A nanobody interface on a Streptosporangiaceae toxin

The surface covered by the binder is a stretch of β-strand with its neighbouring loops and helices, offering both hydrophobic side chains and exposed backbone. The target is a toxin from Streptosporangiaceae, possibly a single domain of it, and the binder is a nanobody. All structures and outcomes here are computed predictions, and none has been measured experimentally.

Target sequence: MEVHKAALKHGIAHEDVVHATRGFLIAYPLAHEDEEGPRRELRLGPDRAGNLLETIVLYLDDGRELAIHAMPMRRKYRDLLRGGSRREHV

Starting binder sequence: QVQLVESGGGLVQAGGSLRLSCAASGFDVSDNNMAWFRRAPGKEREFVAAIQRKRDELFYTDSVKGRFTISRDHAKNTVSLQMNSLRPEDTAVYYCATPLEPDGLFYWGQGTRVTVSA

Computed backbone of the complex, before any changes:
């Protein structure tokens, strides 16, 4: 995982960005502004301390992956952690 | 139908060991990212360990590195967490979890309680 300078602007350490983007639990494809641009996805994964981060990763044409954004996971993504647990009681 | 069932929790003294097991049904553990989370009293769930489906890459929160080992058994369709050198701060309900695509929802087990006494 390569880390762009822009991914560090929210104070997330480089090593935590690498940990969260490699150890991601779930990824969502993001819409392109330009269809010729690299494919982008949002990843949810833990930092080294176990805190969930949201990250954005570009898939470059040469096969490299580049992290361009990282921050603490926002509340709107926390509802995904409450998913289909209701039937576990059965 | 997706189901996760944790087992192996209990009461143990500090320095002791426990092995947690997660039996999965409705999907293959080898085809999905699998994780353990825990929730201590008065706290939110926190990440403990994961297996990334690709390359079987292992990830641990720093506080458990060298003490906990996550593994999976494809034939039994289970994920395990070996917990050694347990400490009182490891006291929590431990949950097995998987995010299943394409719906993107996390599926959770009921949890298994681990209590580590001084």

Numbering is sequential along each chain and follows no antibody scheme. Target residues are identified as such, and all others belong to the binder. Each design is built from and compared with the working design, the best so far, which is initially the starting binder.

Design 1. The substitutions are p.Gln52Asp, p.Glu57Trp and p.Gly104Tyr. In CDR2, Gln52 hydrogen-bonds to the backbone of target Arg22 and Phe24, and Glu57 forms a salt bridge with that arginine. In CDR3, the Gly104 backbone bonds to target Tyr28. After these changes, the binder likely binds far more loosely. No reliable pose emerges, but losing the charge pair and the glutamine's hydrogen-bond donor is a plausible cause.

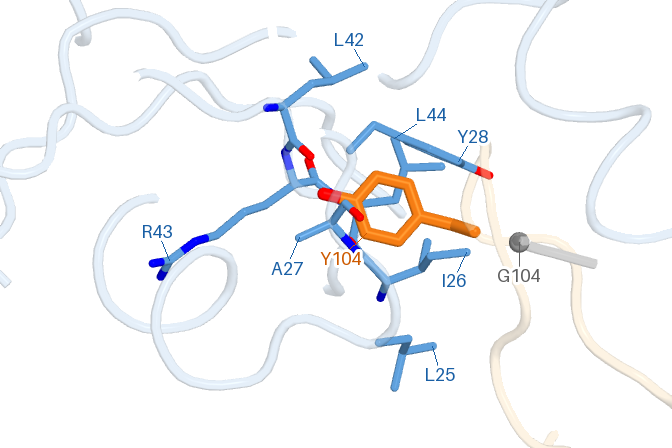
The p.Gly104Tyr substitution, overlaid on the earlier pose near target Ile26 and Tyr28, with the old residue gray, the new one orange and target residues blue. The close-ups each come from a single predicted structure, whose polar contacts are dashed; only those that persist from model to model count as bonds in the text.

Design 2. CDR3 receives p.Glu101Tyr, p.Pro102Gly and p.Gly104Leu. Glu101 grazes target Ala27, Pro102 has no stable partner, and Gly104 bonds to target Tyr28. Set side by side, the variant and the working design are predicted to bind about the same. Leu104 rests against target Tyr28 and Leu80, while Tyr101 and Gly102 make no lasting contact. The added packing may be offset by Phe59 leaving target His19.

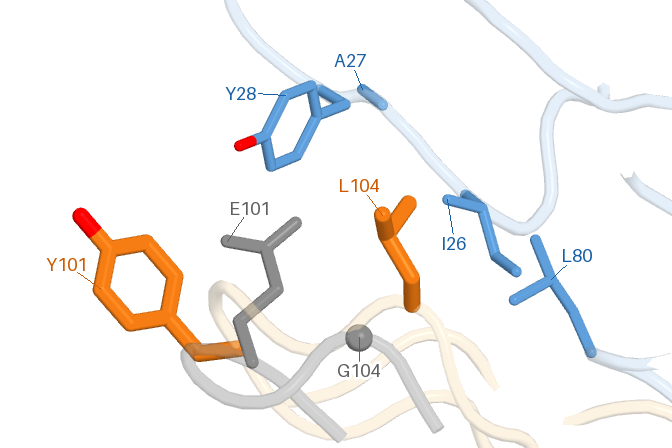
The p.Gly104Leu and p.Glu101Tyr substitutions with target Ala27, Tyr28 and Leu80.

Design 3. This design combines p.Pro99Gly, p.Glu101Tyr and p.Asp103Glu. Pro99 lies against target Leu25 and Ile26, whereas the two acidic residues make little contact. The variant probably binds the target about equally well. Tyr101 meets target Ala27 and hydrogen-bonds to target Glu41, but Gly99 gives up most of the proline's packing, and Asn33 and Thr61 lose bonds to the target backbone. Gains and losses may cancel.

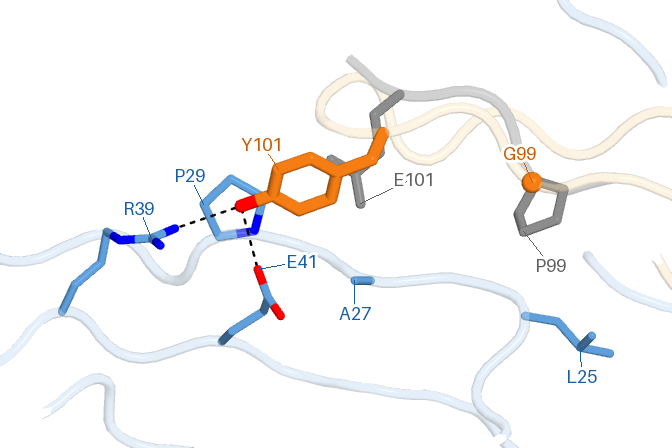
Overlay of p.Glu101Tyr and p.Pro99Gly with target Leu25, Ala27 and Glu41.

Design 4. The changes are p.Asp31Leu, p.Gln52Asn and p.Gly104Leu. Asp31 in CDR1 has no steady partner, Gln52 bonds to the target backbone, and Gly104 bonds to target Tyr28. For this binder, the set is predicted to hinder binding. The pose is uncertain, but asparagine, one methylene shorter than glutamine, may fail to bridge target Arg22 and Phe24.

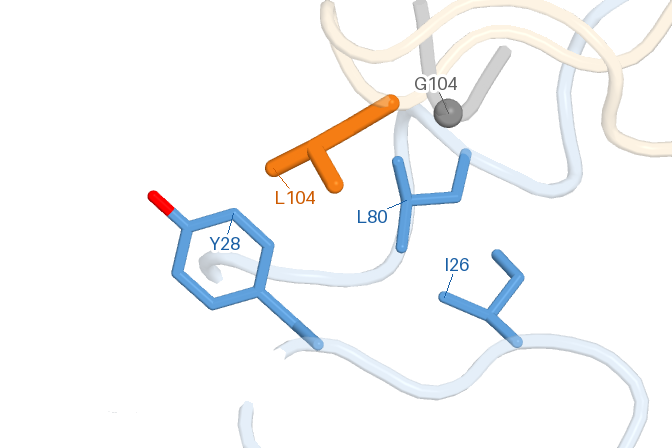
The p.Gly104Leu substitution with target Ile26, Tyr28 and Leu80.

Design 5. CDR3 takes p.Pro99Ile, p.Phe106Leu and p.Tyr107Thr. Pro99 and Phe106 both cover target Leu25 and Ile26, Phe106 also reaches target Leu80 and Leu81, and Tyr107 touches target Gly84. With these substitutions, binding is likely much looser. The binder cannot be placed reliably. Leucine may be too small to span strand and helix as the phenyl ring does.

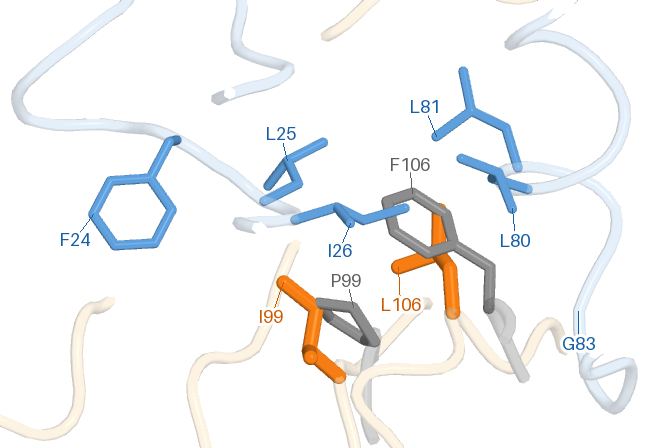
The p.Phe106Leu and p.Pro99Ile substitutions with target Leu25, Ile26, Leu80 and Leu81.

Design 6. Here p.Gln52Asn, p.Gly104Leu and p.Phe106Leu come together. Gln52 and Gly104 supply hydrogen bonds, while Phe106 occupies the hydrophobic patch around target Leu25 and Leu80. Against the working design, the variant is predicted to bind far more weakly. No dependable pose is available, though the result echoes designs 4 and 5 and may reflect shorter side chains at two separate anchors.

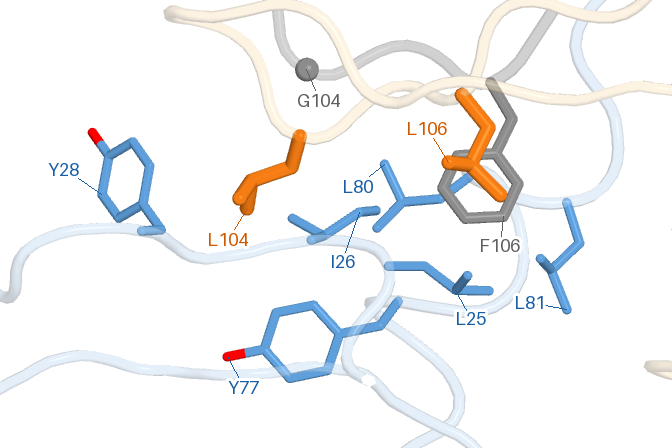
The p.Phe106Leu and p.Gly104Leu substitutions with target Leu25, Tyr28 and Leu80.

Design 7. The substitutions are p.Ala35Tyr, p.Phe59Asn and p.Pro99Leu. Ala35 brushes target Leu25, Phe59 in CDR2 lies across target His19, Arg22 and Gly23, and Pro99 sits on the target strand. The variant probably binds the target less well. Its contacts are unresolved. Tyrosine may crowd the strand, and asparagine lacks the broad face of phenylalanine.

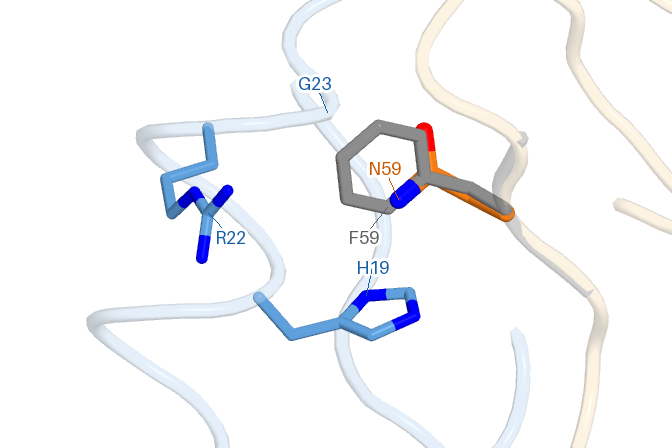
Overlay of p.Phe59Asn on the earlier pose, with target His19, Arg22 and Gly23.

Design 8. This design carries p.Asn33Asp, p.Ala35Thr and p.Glu57Asn. Asn33 in CDR1 bonds to the backbone of target Phe24 and Leu25, Ala35 lies beside that leucine, and Glu57 pairs with target Arg22. The combination is expected to hinder binding severely. No clear pose results. A likely reason is that aspartate cannot donate hydrogen bonds as an amide does, while neutral Asn57 cannot form a salt bridge.

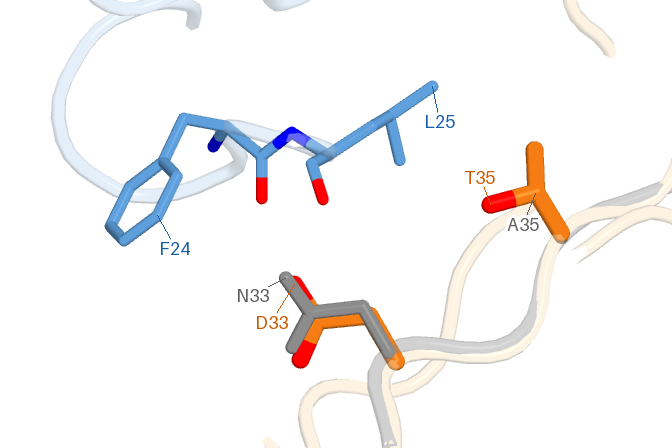
Overlay of p.Asn33Asp and p.Ala35Thr on the earlier pose, with target Phe24 and Leu25.

Design 9. The set p.Asn33Tyr, p.Phe59Asn and p.Pro99Ala alters residues that contact target Phe24 and Leu25, the region around target Arg22, and the target strand, respectively. After these substitutions, the binder likely holds far more loosely. Its placement is unreliable, but removing a backbone-binding amide and an aromatic contact together could account for the loss.

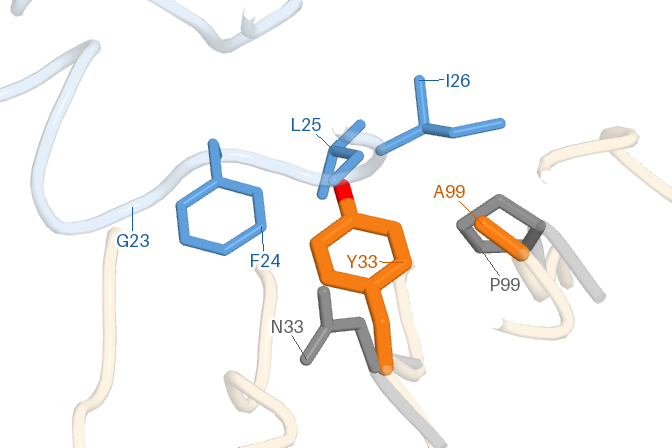
Overlay of p.Asn33Tyr and p.Pro99Ala on the earlier pose, with target Gly23 to Ile26.

Design 10. CDR3 receives p.Pro99Gly, p.Glu101Tyr and p.Gly104Leu, at positions that run along target Leu25 to Tyr28. Against the working design, the variant is predicted to bind far more tightly, and it becomes the new working design. Tyr101 lies on target Ala27 and Pro29 and hydrogen-bonds to target Arg39. Leu104 nestles among target Tyr28, Tyr77, Leu80 and Val90, while Gly99 only skims the strand. Designs 2 and 3 each contain two of these substitutions without benefit, so the three may cooperate, with glycine freeing the loop to seat both larger side chains.

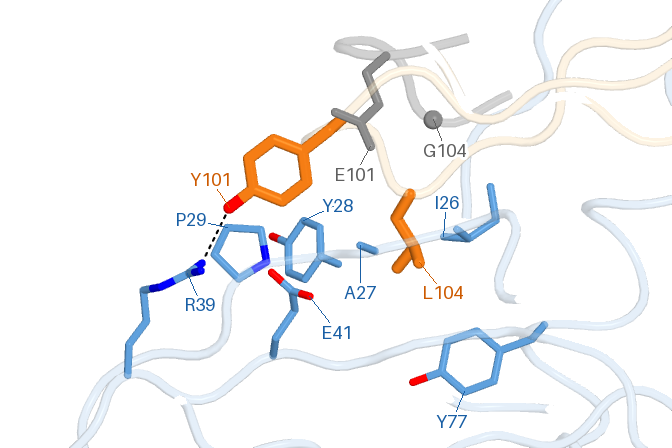
The p.Gly104Leu and p.Glu101Tyr substitutions with target Tyr28, Pro29, Arg39 and Tyr77.

Design 11. The changes are p.Phe59Ile, p.Phe106Met and p.Tyr107Leu. Phe59 covers target His19, Arg22 and Gly23, Phe106 fills the hydrophobic patch, and Tyr107 now touches target Arg87. The variant probably binds the target much worse. Ile59 loses target Arg22, Met106 retains only target Ile26, and Leu107 shifts to target Arg86. The aliphatic replacements appear to cover these surfaces less fully than the rings do.

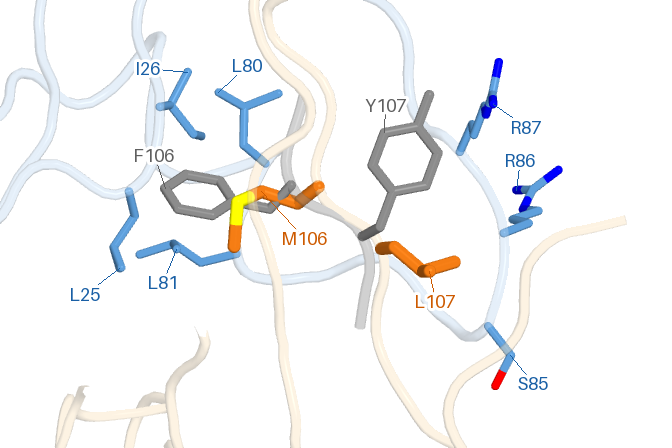
The p.Phe106Met and p.Tyr107Leu substitutions with target Ile26, Leu80, Arg86 and Arg87.

Design 12. This design introduces p.Gly99Met, p.Pro102Trp and p.Asp103Trp. Gly99 and Asp103 lightly touch the target strand, and Pro102 rests on target Pro29. For this binder, the changes are predicted to hinder binding greatly. No trustworthy pose is found. Three bulky side chains may not fit where the loop runs close to the strand.

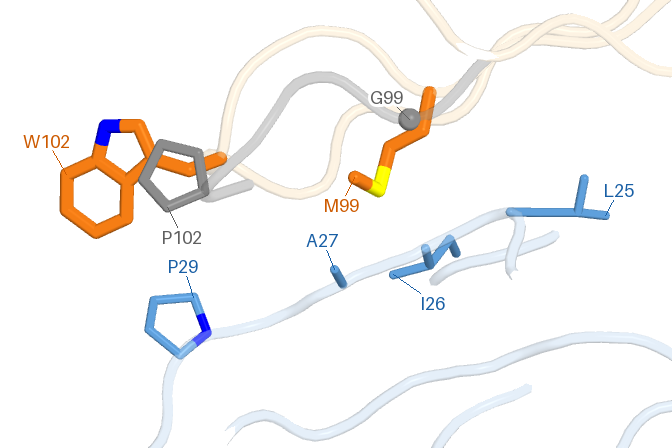
The p.Gly99Met and p.Pro102Trp substitutions with target Leu25, Ile26 and Pro29.

Design 13. The substitutions are p.Phe59Gln, p.Gly99Trp and p.Leu105His. Phe59 lies over target His19 and Arg22, Gly99 skims the strand, and Leu105 contacts target Arg87 and Glu88. Afterwards, the binder likely binds much more loosely. With no settled pose, the cause is uncertain, though crowding at position 99 and loss of the ring at 59 are both plausible.

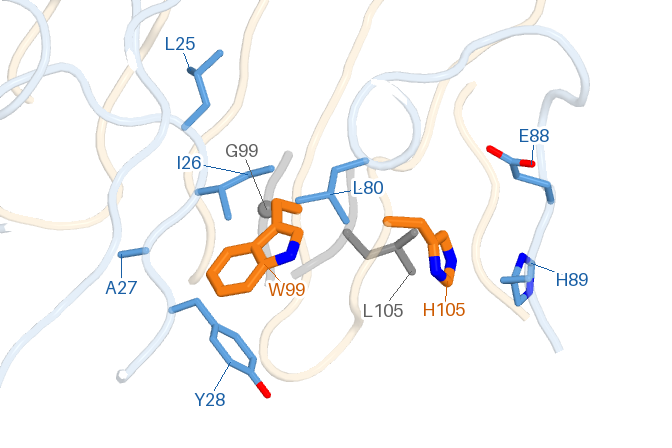
The p.Leu105His and p.Gly99Trp substitutions with target Leu25, Ile26 and Glu88.

Design 14. Here p.Gln52Asn accompanies p.Leu104Phe and p.Leu105Arg. Gln52 bridges target Arg22 and Phe24, Leu104 sits by target Tyr28 and Tyr77, and Leu105 touches target Arg87 and Glu88. Relative to the working design, predicted binding is far weaker. Asn52 keeps only the bond to target Arg22, Phe104 leaves the helix for target Ala27 to Pro29, and Arg105 approaches the like charge of target Arg87. Any of these may contribute.

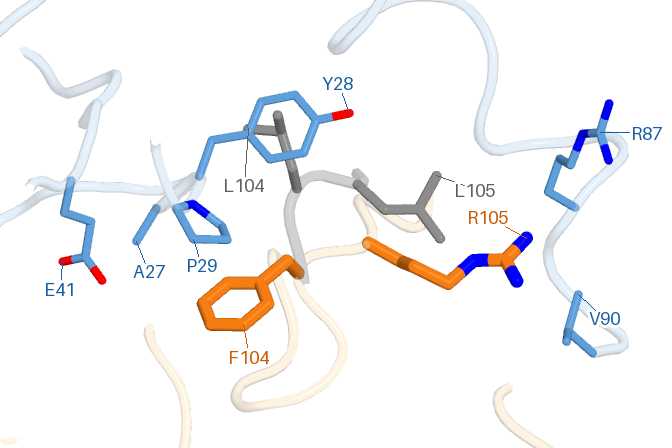
Overlay of p.Leu104Phe and p.Leu105Arg with target Tyr28, Pro29 and Arg87.

Design 15. The set p.Gln52Thr, p.Gly99Ala and p.Leu105Pro replaces the backbone-binding glutamine, the glycine beside the strand and the leucine against target Arg87. The variant probably binds the target far less well. Ala99 gains target Ile26 and Pro105 meets target Leu80, but Thr52 scarcely reaches target Arg22, and Tyr101 lifts off target Ala27 and Pro29. The lost bonds and aromatic packing seem to outweigh the gains.

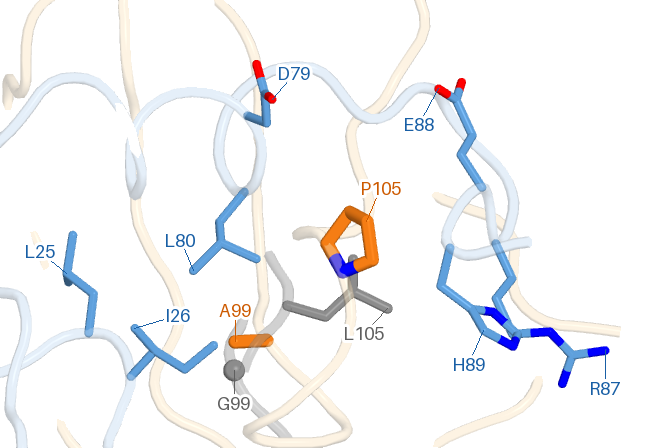
The p.Leu105Pro and p.Gly99Ala substitutions with target Ile26, Leu80 and Arg87.

Design 16. The changes are p.Val29Phe, p.Pro102Gly and p.Leu105Arg. Val29 in CDR1 has no stable target contact, Pro102 rests on target Pro29, and Leu105 touches target Arg87 and Glu88. The combination is predicted to help binding, and this variant becomes the working design. Gly102 forms a backbone-to-backbone hydrogen bond with target Ala27, and Tyr101 adds a bond to target Glu41. Phe29 and Arg105 make little or no contact. Glycine supplies the backbone NH that proline lacks, which may explain the gain, although its effect is not isolated and the bond is absent in design 2.

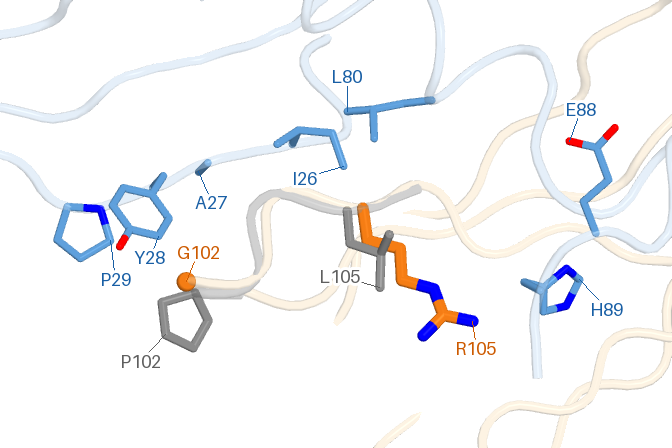
The p.Leu105Arg and p.Pro102Gly substitutions with target Ile26, Ala27, Pro29 and Leu80.

Design 17. This design carries p.Phe59Pro, p.Ala97Ser and p.Gly102Ala. Phe59 covers target His19, Arg22 and Gly23, Ala97 grazes target Leu25, and Gly102 bonds to target Ala27. After these changes, binding is likely far looser. Pro59 keeps only target Gly23, Ser97 has no steady partner, and Ala102 loses the backbone bond. Reduced CDR2 packing and a less adaptable CDR3 may both matter.

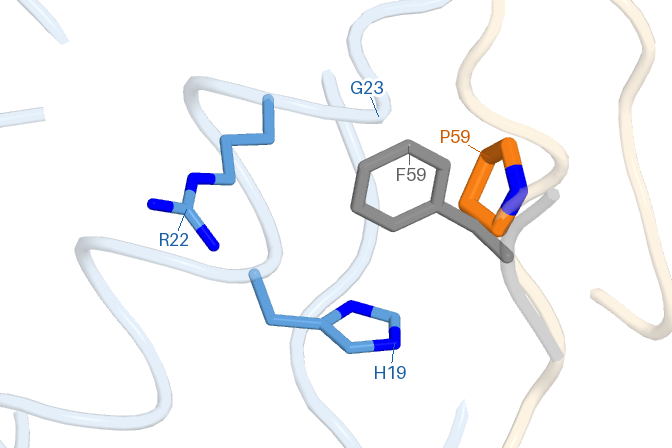
The p.Phe59Pro substitution with target His19, Arg22 and Gly23.

Design 18. The substitutions are p.Asn33Phe, p.Thr98Ile and p.Phe106Met. Asn33 bonds to the backbone of target Phe24, Thr98 brushes target Leu25, and Phe106 contacts target Leu25, Ile26, Leu52 and Leu80. Compared with the working design, the variant is expected to bind much more weakly. Phe33 trades the hydrogen bond for packing, Ile98 makes no lasting contact, and Met106 exchanges target Leu52 and Leu80 for target Leu81. Glu44 also loses its salt bridge to target Arg82. The new nonpolar contacts apparently do not compensate.

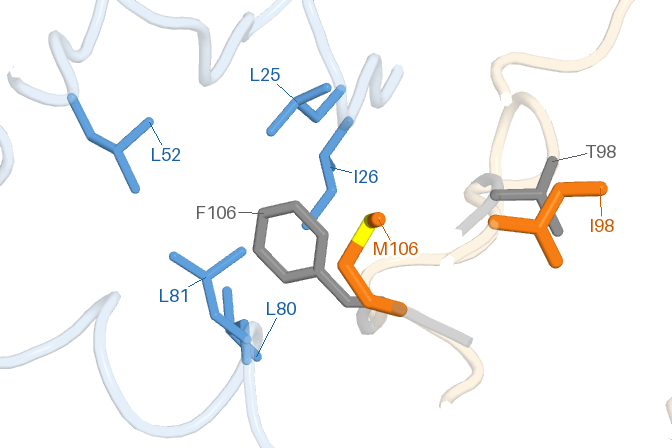
The p.Phe106Met and p.Thr98Ile substitutions with target Leu25, Leu52, Leu80 and Leu81.

Design 19. CDR3 takes p.Tyr101Leu, p.Gly102Pro and p.Leu104Phe. Tyr101 hydrogen-bonds to target Arg39 and Glu41, Gly102 bonds to target Ala27, and Leu104 lies against target Tyr28 and Tyr77. The variant probably binds the target far worse. Leu101 touches only target Ala27, Pro102 has no stable contact, and Phe104 lies along the strand without reaching target Tyr77. Removing both the hydroxyl and the backbone NH plausibly loosens the loop.

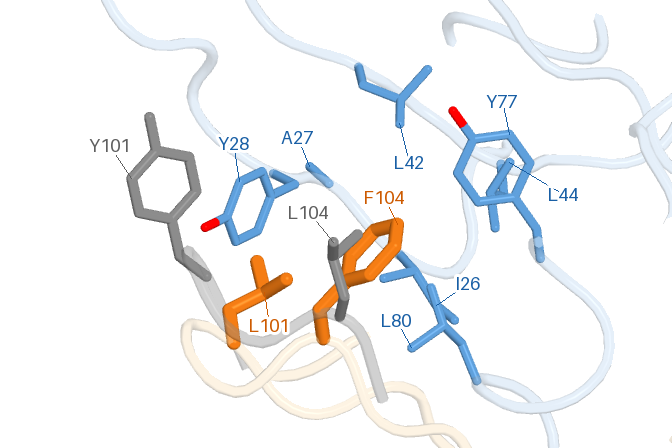
The p.Leu104Phe and p.Tyr101Leu substitutions with target Ile26, Ala27, Tyr28 and Tyr77.

The best design overall is design 16, which carries p.Val29Phe, p.Pro99Gly, p.Glu101Tyr, p.Pro102Gly, p.Gly104Leu and p.Leu105Arg. It is predicted to bind far better than the starting binder, with moderate confidence in the modelled interface.

Final binder sequence: QVQLVESGGGLVQAGGSLRLSCAASGFDFSDNNMAWFRRAPGKEREFVAAIQRKRDELFYTDSVKGRFTISRDHAKNTVSLQMNSLRPEDTAVYYCATGLYGDLRFYWGQGTRVTVSA

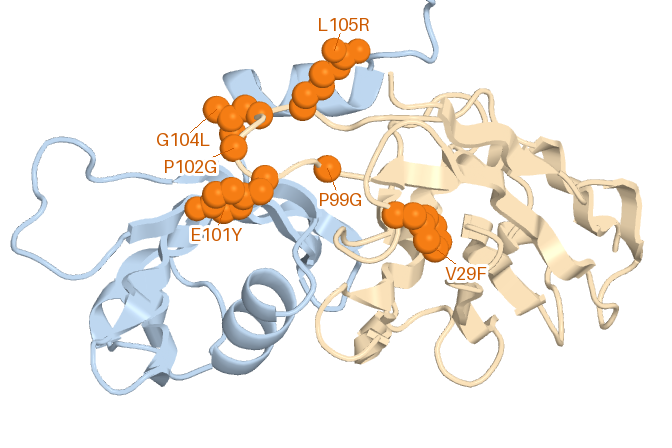
The final complex, with the target pale blue, the binder pale orange and side chains that differ from the start as orange spheres.

On this target, the predictions favor a CDR3 that follows the strand from target Leu25 to Pro29 closely. That means a phenyl ring at binder position 106 for the hydrophobic patch, leucine at 104 against target Tyr28 and Tyr77, and tyrosine at 101 to combine packing with bonds to target Arg39 and Glu41. Glycines at 99 and 102 appear to let these side chains settle. The contacts give no clear role to Phe29 or Arg105.

Elsewhere, the predictions favor keeping the amides of Asn33 and Gln52 against exposed target backbone, the negative charge of Glu57 beside target Arg22, and the ring of Phe59 over target His19 to Gly23. Framework residues, including Phe37, Arg45, Phe47, Thr61, Asp62 and Trp108, complete the interface but are not varied. Designs are predicted to fare worse when they shorten Gln52, replace Asn33, Phe59 or Phe106, add bulk at 35 or 99, or put an aromatic ring at 104. Because substitutions always come in groups, each single-position preference remains an inference.